The starting design is a 64-residue minibinder that lays its first and third helices against a bacterial DUF2384 domain-containing protein.

Target: MKHKQPEPAATPPAHPEDEPGAFLAEDTAVLYGAADAVTRVKQGLALREFDVLREMLGLTVEDLATRVGISPATLSRRRREVDGGRLDPEHSDRLMRYARLYWQAVQLLGAHEDSARAWLKRPARALDGATPLDFADTEVGGREVETLIQRLEHGVYT

Starting design: SENEARVEGAFIAIDAFEAIIKLREEGGEDADKKIAEIKAEIEKLGEKYPYPSYKKIAKLVLAL

Predicted complex (target, then binder):
Amino acid sequence: MKHKQPEPAATPPAHPEDEPGAFLAEDTAVLYGAADAVTRVKQGLALREFDVLREMLGLTVEDLATRVGISPATLSRRRREVDGGRLDPEHSDRLMRYARLYWQAVQLLGAHEDSARAWLKRPARALDGATPLDFADTEVGGREVETLIQRLEHGVYT
Amino acid sequence: SENEARVEGAFIAIDAFEAIIKLREEGGEDADKKIAEIKAEIEKLGEKYPYPSYKKIAKLVLAL
């Protein structure tokens, strides 16, 4: 028996999200590549990431749970799991979409998080009176918000 | 408060950006005059909103 090597955990269950500096609390586009973000979403984000994003957006548990499509009761049960619980990939992907828009809005607004948070909840004429956050409830709407941010960052393409 | 003023200024600048984009897309009579009026107001408001969020977007507005 010669497998005494400390082998790489080929698919470490890894709960790096349980470490200080939760994944969504930092601008993942700056700190992590797209491939790493896809991997984390496929593995499922730690449930702590839901709480981090909720505080960043200034939402109630019920509001964010509704947007993600998970019941508050299910969240409560999963928090009591030994490892702190995880979101499945579909819920994790939705969290990632909101978090990406949050950091893009922060960058747009000169790193002023209160302005970004307020803007995401503000009806916009470019969105036919919907808020950016409401548009982000779908992937298509999220892409439209990203386009609006790019237009505001870089001006009109003419 | 300062925090409220930073939010207010940012929204004014964003609204101005969107208004100019709409005026250019629609064309319409007096679009150039209305755009110039928006730019003049945005430049004037720089003293009221001396914040990075306002200045960043106002600079883009003035370049439209």
């Amino acid at each position: 028996m010669k497998h005494k090597q400390p082998e790489p955990a080929a698919t470490p269950p890894a709960h790096p999200e349980d470490e200080p500096g939760a994944f969504l609390a930092e601008d993942t586009a700056v700190l992590y590549g797209a491939a790493d973000a896809v991997t984390r979403v496929k593995q499922g984000l730690a449930l702590r990431e839901f709480d981090v994003l909720r505080e960043m957006l200034g939402l109630t548990v019920e509001d964010l749970a509704t947007r993600v499509g998970i019941s508050p009761a299910t969240l409560s049960r999963r928090r009591r799991e030994v490892d702190g619980g995880r979101l499945d990939p579909e819920h994790s992907d939705r969290l990632m979409r909101y978090a990406r828009l949050y950091w893009q809005a922060v960058q747009l607004l000169g790193a002023h998080e209160d302005s970004a948070r307020a803007w995401l909840k503000r009806p916009a004429r470019a969105l036919d009176g919907a808020t950016p956050l409401d548009f982000a409830d779908t992937e298509v709407g999220g892409r439209e918000v990203e386009t609006l941010i790019q237009r505001l960052e870089h001006g009109v393409y003419t | 408060s300062e925090n409220e003023a930073r939010v207010e200024g940012a929204f004014i600048a964003i609204d101005a950006f969107e208004a100019i984009i709409k005026l250019r897309e629609e064309g319409g009579e007096d679009a150039d005059k209305k755009i110039a009026e928006i730019k003049a107001e945005i430049e004037k408001l720089g003293e009221k909103y001396p914040y990075p969020s306002y200045k960043k977007i106002a600079k883009l507005v003035l370049a439209l």

On the binder's first helix, Asn3, Arg6 and Val7 meet the target's His112, Asp114 and Ser115. Phe11, Ile14 and Phe17 cover a largely hydrophobic stretch around the target's Trp119 and Leu152, while Asp15 pairs with its Arg122. From the third helix, Ser53, Lys56 and Leu60 reach the target's Gln107, Leu108, Leu109 and Glu153.

None of these binders has been made or assayed, so every structure and binding effect is a prediction. All changes are to the binder, and each mutant is built from and compared with the best design so far, called the working design.

## Mutant 1: position 15

Problem: Asp15 forms a salt bridge with the target's Arg122. What does Asp15→Leu do?

Solution: Predicted affinity falls sharply, and the model finds no reliable pose. Leucine offers neither a charge nor a hydrogen bond, so Arg122 probably loses a needed polar partner. The starting design stays.

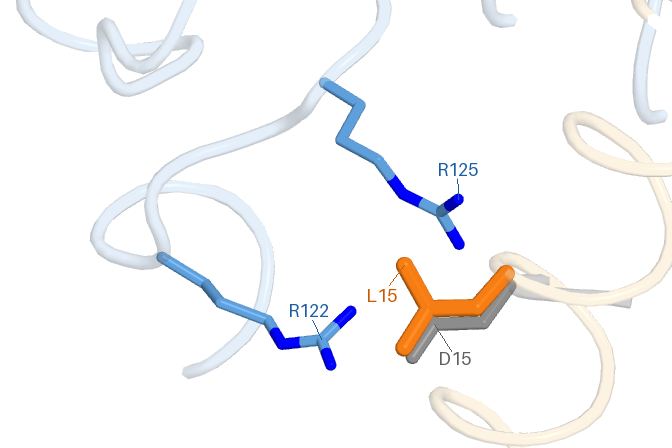
Asp15→Leu overlaid near Arg122 and Arg125, with the old side chain gray, the new one orange and target residues blue. Each close-up shows one of several predicted models, with close polar atoms joined by dashes; a bond that most other predictions lack is treated as absent in the text.

## Mutant 2: positions 11 and 21

Problem: Phe11 rests against the target's Ala118, Trp119 and Arg122, while Ile21 has no consistent contact. How does Phe11→Tyr + Ile21→Lys fare?

Solution: It ranks much worse, with no dependable placement, and is dropped. Tyrosine's hydroxyl may be hard to accommodate in a snug site, although the lysine could also be responsible.

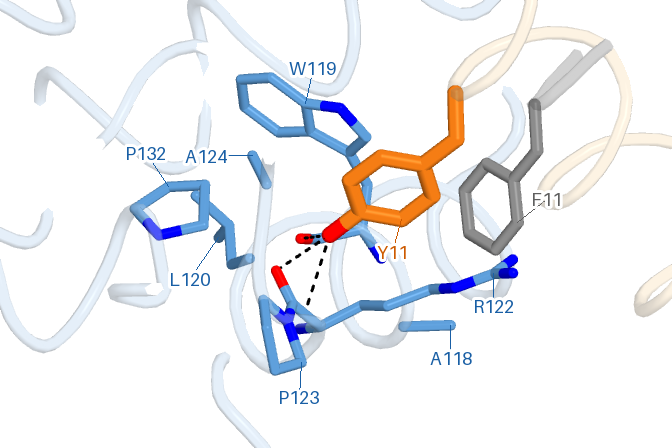
Phe11→Tyr beside the target's Ala118, Trp119 and Arg122.

## Mutant 3: position 53

Problem: Ser53, on the third helix, touches the target's Leu109. What follows from Ser53→Ala?

Solution: Predicted affinity increases greatly, and this becomes the working design. Ala53 keeps the Leu109 contact, and the binder's Lys56 gains a hydrogen bond to the backbone of the target's Leu108. A methyl group likely suits the neighboring leucine better than a hydroxyl, and alanine also favors a helix.

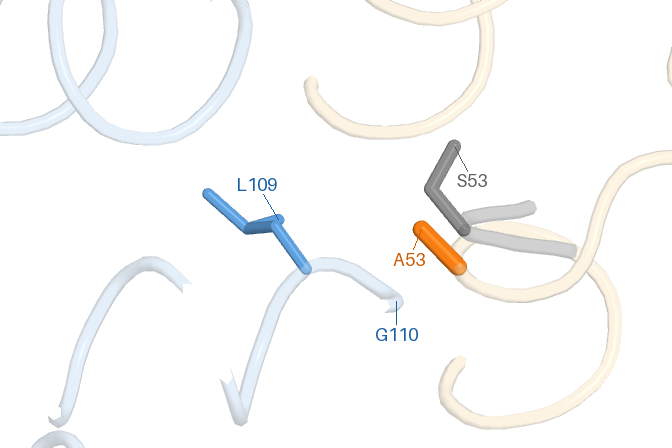
Ser53→Ala next to the target's Leu109 and Gly110.

## Mutant 4: positions 3 and 17

Problem: Asn3 hydrogen-bonds to the target's His112 and Asp114, and Phe17 lies on its Leu152. What is the effect of Asn3→Ser + Phe17→His?

Solution: The pair is expected to hurt badly and is discarded. No trustworthy complex emerges. Histidine is more polar than phenylalanine and may cover Leu152 poorly, but this mutant alone cannot separate the two changes.

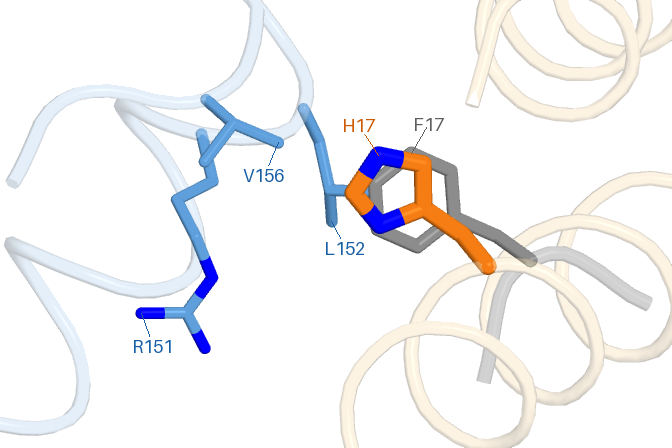
Phe17→His near the target's Arg151, Leu152 and Val156.

## Mutant 5: positions 3 and 18

Problem: Asn3 bonds to the target's His112 and Asp114, while Glu18 only grazes its Ala124, Arg125, Ala126 and Leu148. How does Asn3→Asp + Glu18→Asp compare?

Solution: Predicted affinity decreases steeply, the pose is uncertain, and neither change is kept. Asp3 would put a negative charge beside Asp114, and Asp18 may be too short to reach the target's loop. Either could account for the loss.

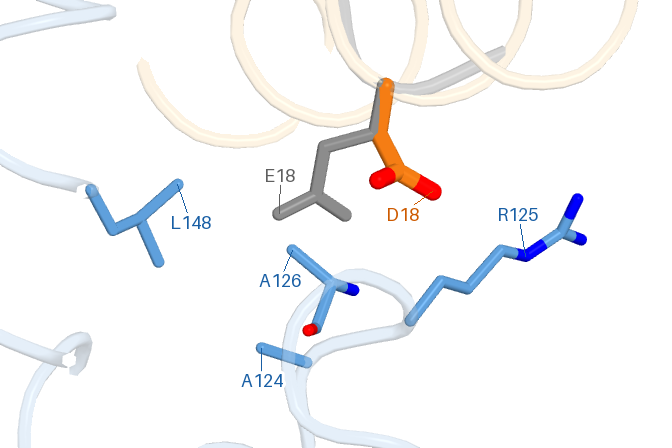
Glu18→Asp overlaid near the target's Ala124, Arg125, Ala126 and Leu148.

## Mutant 6: positions 3 and 11

Problem: Asn3 meets the target's His112 and Asp114, and Phe11 sits against its Ala118, Trp119 and Arg122. What happens with Asn3→Lys + Phe11→Trp?

Solution: This is expected to be a far weaker binder, with no settled position on the target, so it is set aside. Tryptophan may overfill the phenylalanine site, and lysine may be too long to reproduce asparagine's hydrogen bonds.

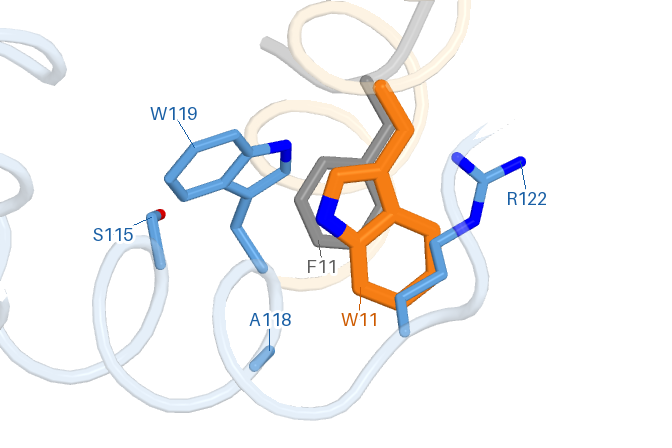
Phe11→Trp among the target's Ser115, Ala118, Trp119 and Arg122.

## Mutant 7: position 17

Problem: Phe17 contacts the target's Leu152, close to Arg151. What does Phe17→Asp do there?

Solution: Predicted affinity drops a long way, and Phe17 stays. Asp17 forms a salt bridge with Arg151 and still touches Leu152, but the binder's Ile14 loses its Leu152 contact and Leu60 shifts from the target's His154 toward Leu152. The new ion pair apparently cannot repay the loss of a broad hydrophobic ring.

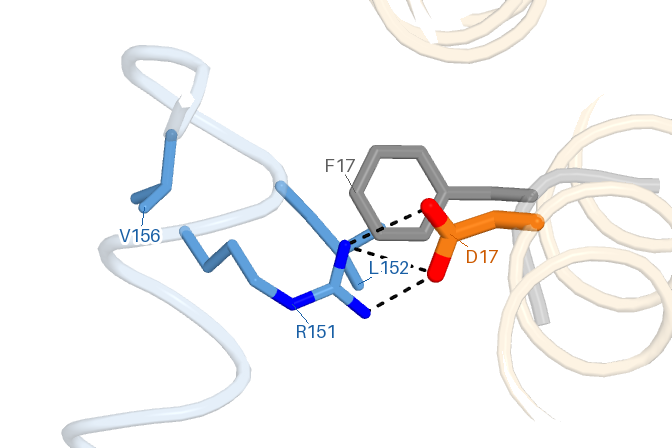
Phe17→Asp beside the target's Arg151 and Leu152.

## Mutant 8: positions 15 and 60

Problem: Asp15 pairs with the target's Arg122, and Leu60 lies along its Glu153, His154 and Gly155. How does Asp15→Asn + Leu60→Asp rank?

Solution: It ranks better and becomes the working design. Asn15 holds Arg122 through a hydrogen bond, and Asp60 touches His154 and Gly155. The binder's Glu18 now leans on the target's Arg125 and bonds to the Ala126 backbone, while Lys56 trades side-chain packing at Leu108 for Glu153. Aspartate may suit this polar edge better than leucine, but neither change can be credited alone.

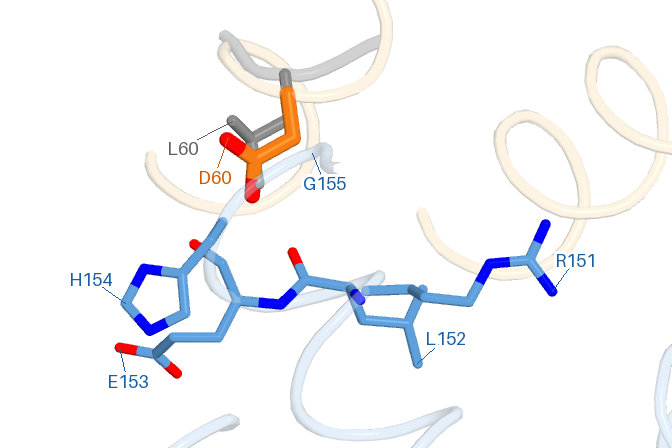
Leu60→Asp near the target's Glu153, His154 and Gly155.

## Mutant 9: positions 10 and 53

Problem: Ala10 lightly brushes the target's Leu109 and Ser115, and Ala53 rests on Leu109. What comes of Ala10→Ile + Ala53→Trp?

Solution: A large fall in predicted affinity leaves both alanines in place. The model cannot dock this mutant with confidence. Both changes add bulk around Leu109, where the helices probably need small side chains to approach closely.

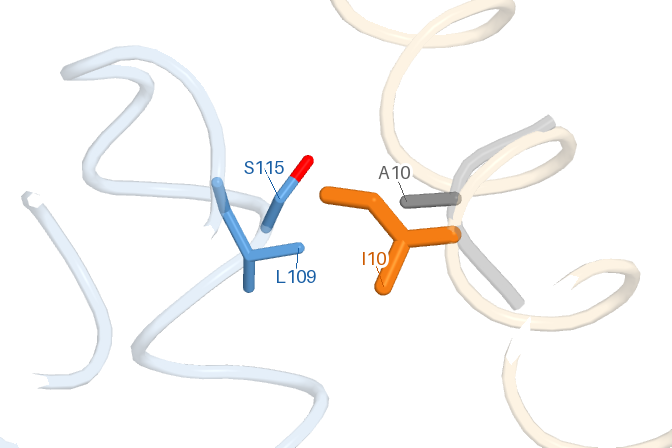
Ala10→Ile overlaid near the target's Leu109 and Ser115.

## Mutant 10: positions 15 and 18

Problem: Asn15 hydrogen-bonds to the target's Arg122, and Glu18 bonds to the backbone of its Arg125 and Ala126. What is expected of Asn15→Gln + Glu18→Lys?

Solution: The combination is expected to hurt severely, yields no reliable pose and is dropped. Lysine cannot accept hydrogen bonds from backbone NH groups, and it brings positive charge toward Arg125. Glutamine's extra length may also misplace its amide.

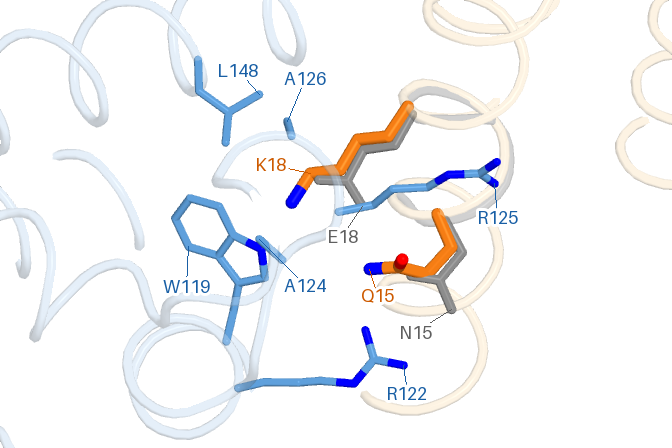
Asn15→Gln + Glu18→Lys overlaid near the target's Arg122, Arg125 and Ala126.

## Mutant 11: position 3

Problem: Asn3 hydrogen-bonds to the target's His112 and Asp114 and also lies against Asp114. What does Asn3→Ser do by itself?

Solution: Predicted affinity is essentially unchanged, and the working design keeps Asn3. Serine bonds to both partners without the additional packing, so a small, neutral polar group seems sufficient. This points to Phe17→His as the likelier cause of the loss in mutant 4, although the background differs.

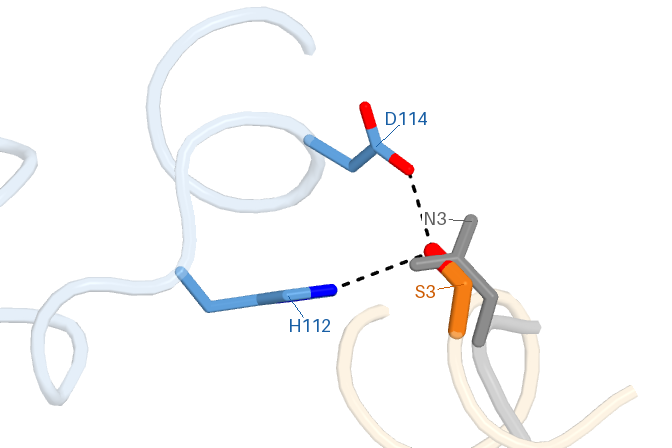
Asn3→Ser beside the target's His112 and Asp114.

## Mutant 12: positions 17 and 56

Problem: Phe17 covers the target's Arg151, Leu152 and Gly155. Lys56 bonds to the backbone of its Gln107 and Leu108 and forms a salt bridge with Glu153. How does Phe17→Ala + Lys56→Leu fare?

Solution: It ranks far worse, without a credible pose, and is not kept. Alanine removes the ring, and leucine can make none of lysine's polar interactions. Both helices probably lose an anchor, though their shares of the loss are unknown.

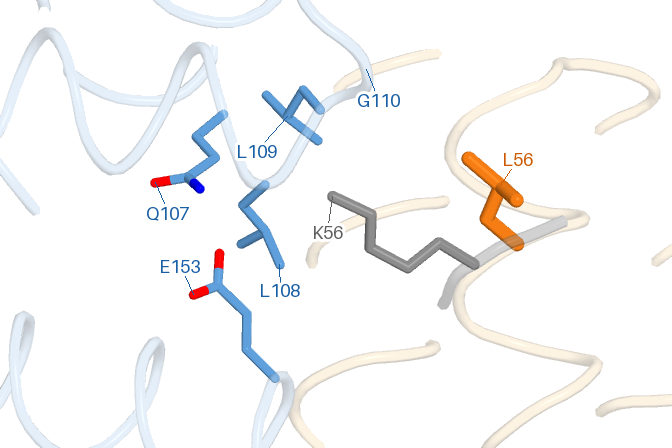
Lys56→Leu near the target's Gln107, Leu108 and Glu153.

## Mutant 13: positions 14 and 64

Problem: Ile14 nestles against the target's Trp119 and Leu152, while the terminal Leu64 skims its Gly155. What follows from Ile14→Trp + Leu64→Asn?

Solution: Predicted affinity decreases sharply, and the working design stands. With no well-defined complex to inspect, one plausible explanation is that tryptophan crowds the middle of the interface. Losing the hydrophobic Leu64 may contribute too.

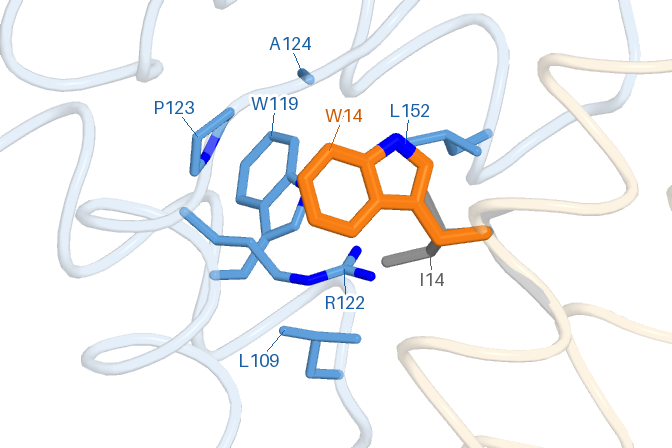
Ile14→Trp overlaid near the target's Leu109, Trp119 and Leu152.

## Mutant 14: positions 17 and 19

Problem: Phe17 lies across the target's Arg151, Leu152 and Gly155, and Ala19 has only marginal contact with its Arg125. What does Phe17→Trp + Ala19→Gln do?

Solution: The mutant is expected to be a much weaker binder and is discarded, its placement unresolved. Tryptophan is aromatic too, but its larger ring system may not fit. An effect of Gln19 cannot be excluded.

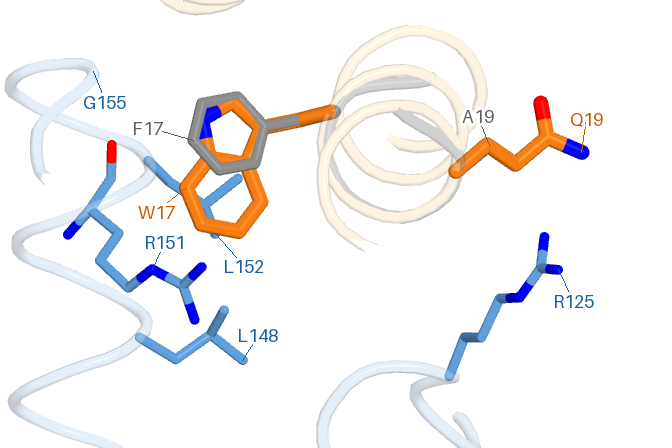
Phe17→Trp + Ala19→Gln overlaid near the target's Arg125, Arg151 and Leu152.

## Mutant 15: positions 15 and 22

Problem: Asn15 hydrogen-bonds to the target's Arg122, and Lys22 lies against its Arg125. How does Asn15→Asp + Lys22→Ser compare?

Solution: Predicted affinity rises, making this the working design. Asp15 restores the salt bridge with Arg122, while Ser22 hardly reaches Arg125. Both changes make the binder less positive opposite these arginines, which likely improves the charge match, though their separate effects are untested.

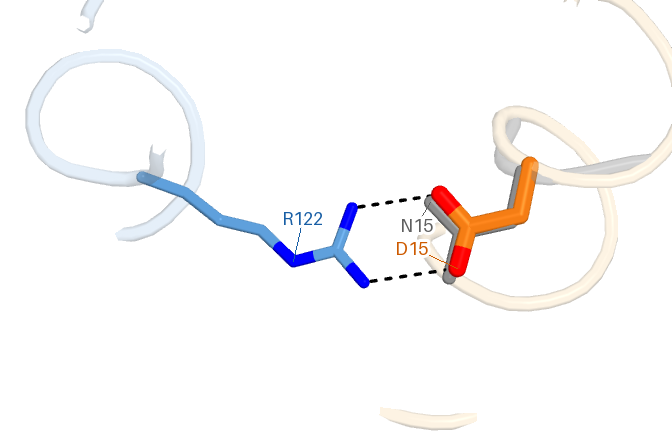
Asn15→Asp beside the target's Arg122.

## Mutant 16: positions 18 and 57

Problem: Glu18 rests on the target's Arg125 and Ala126 and bonds to their backbone, while Ile57 touches its Leu108. What is the effect of Glu18→Tyr + Ile57→Met?

Solution: It ranks much worse, gives no dependable pose and is dropped. Tyrosine replaces the carboxylate that holds the loop with a bulky ring, and flexible methionine may fit Leu108 less well than isoleucine. Either could be the cause.

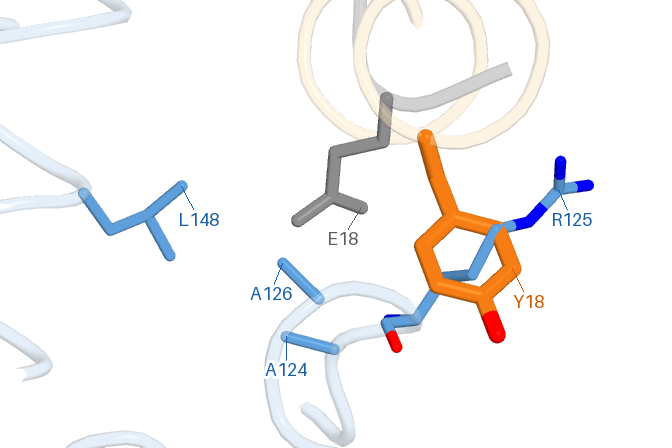
Glu18→Tyr overlaid near the target's Ala124, Arg125 and Ala126.

## What this target wants

The best design overall is mutant 15, which ranks far better than the start and has a confidently predicted interface. It carries Ser53→Ala + Leu60→Asp + Lys22→Ser, with position 15 back to aspartate.

Final design: SENEARVEGAFIAIDAFEAIISLREEGGEDADKKIAEIKAEIEKLGEKYPYPAYKKIAKDVLAL

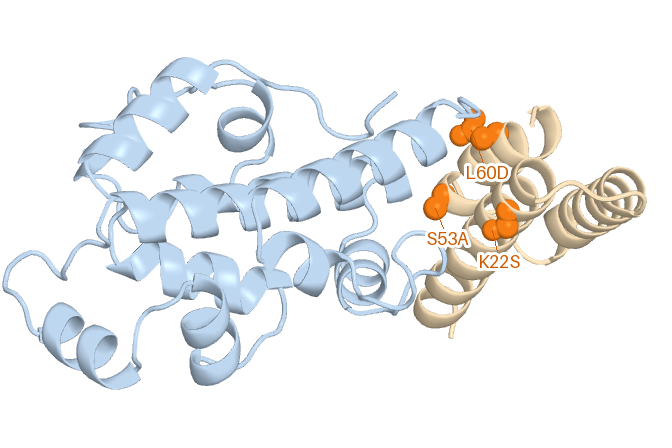
The final complex, with the target pale blue, the binder pale orange and side chains that differ from the start as orange spheres.

The predictions favor a closely fitted hydrophobic center: binder Phe11, Ile14 and Phe17 over the target's Trp119 and Leu152, with Ala53 on Leu109 and Ile57 on Leu108. Alanine at 53 is the clearest single gain. In the final model, the binder's Ile21, Arg24 and Leu64 also meet the target's Tyr157.

Around that center, they favor matched polar groups. Binder position 15 suits aspartate, or tolerates asparagine, opposite the target's Arg122, and Glu18 reaches the backbone of Arg125 and Ala126. Lys56 links the target's Gln107 and Leu108 backbone to Glu153, while asparagine or serine at 3 serves His112 and Asp114. Asp60 and Ser22 belong to improved designs, though neither is tested alone.

The predictions disfavor leucine at 15 and exchanging the ring at 17 for aspartate, even with a new salt bridge. Evidence from paired changes also cautions against extra bulk at 10, 11, 14, 17 or 53, a charge at 3, and replacing Glu18 or Lys56.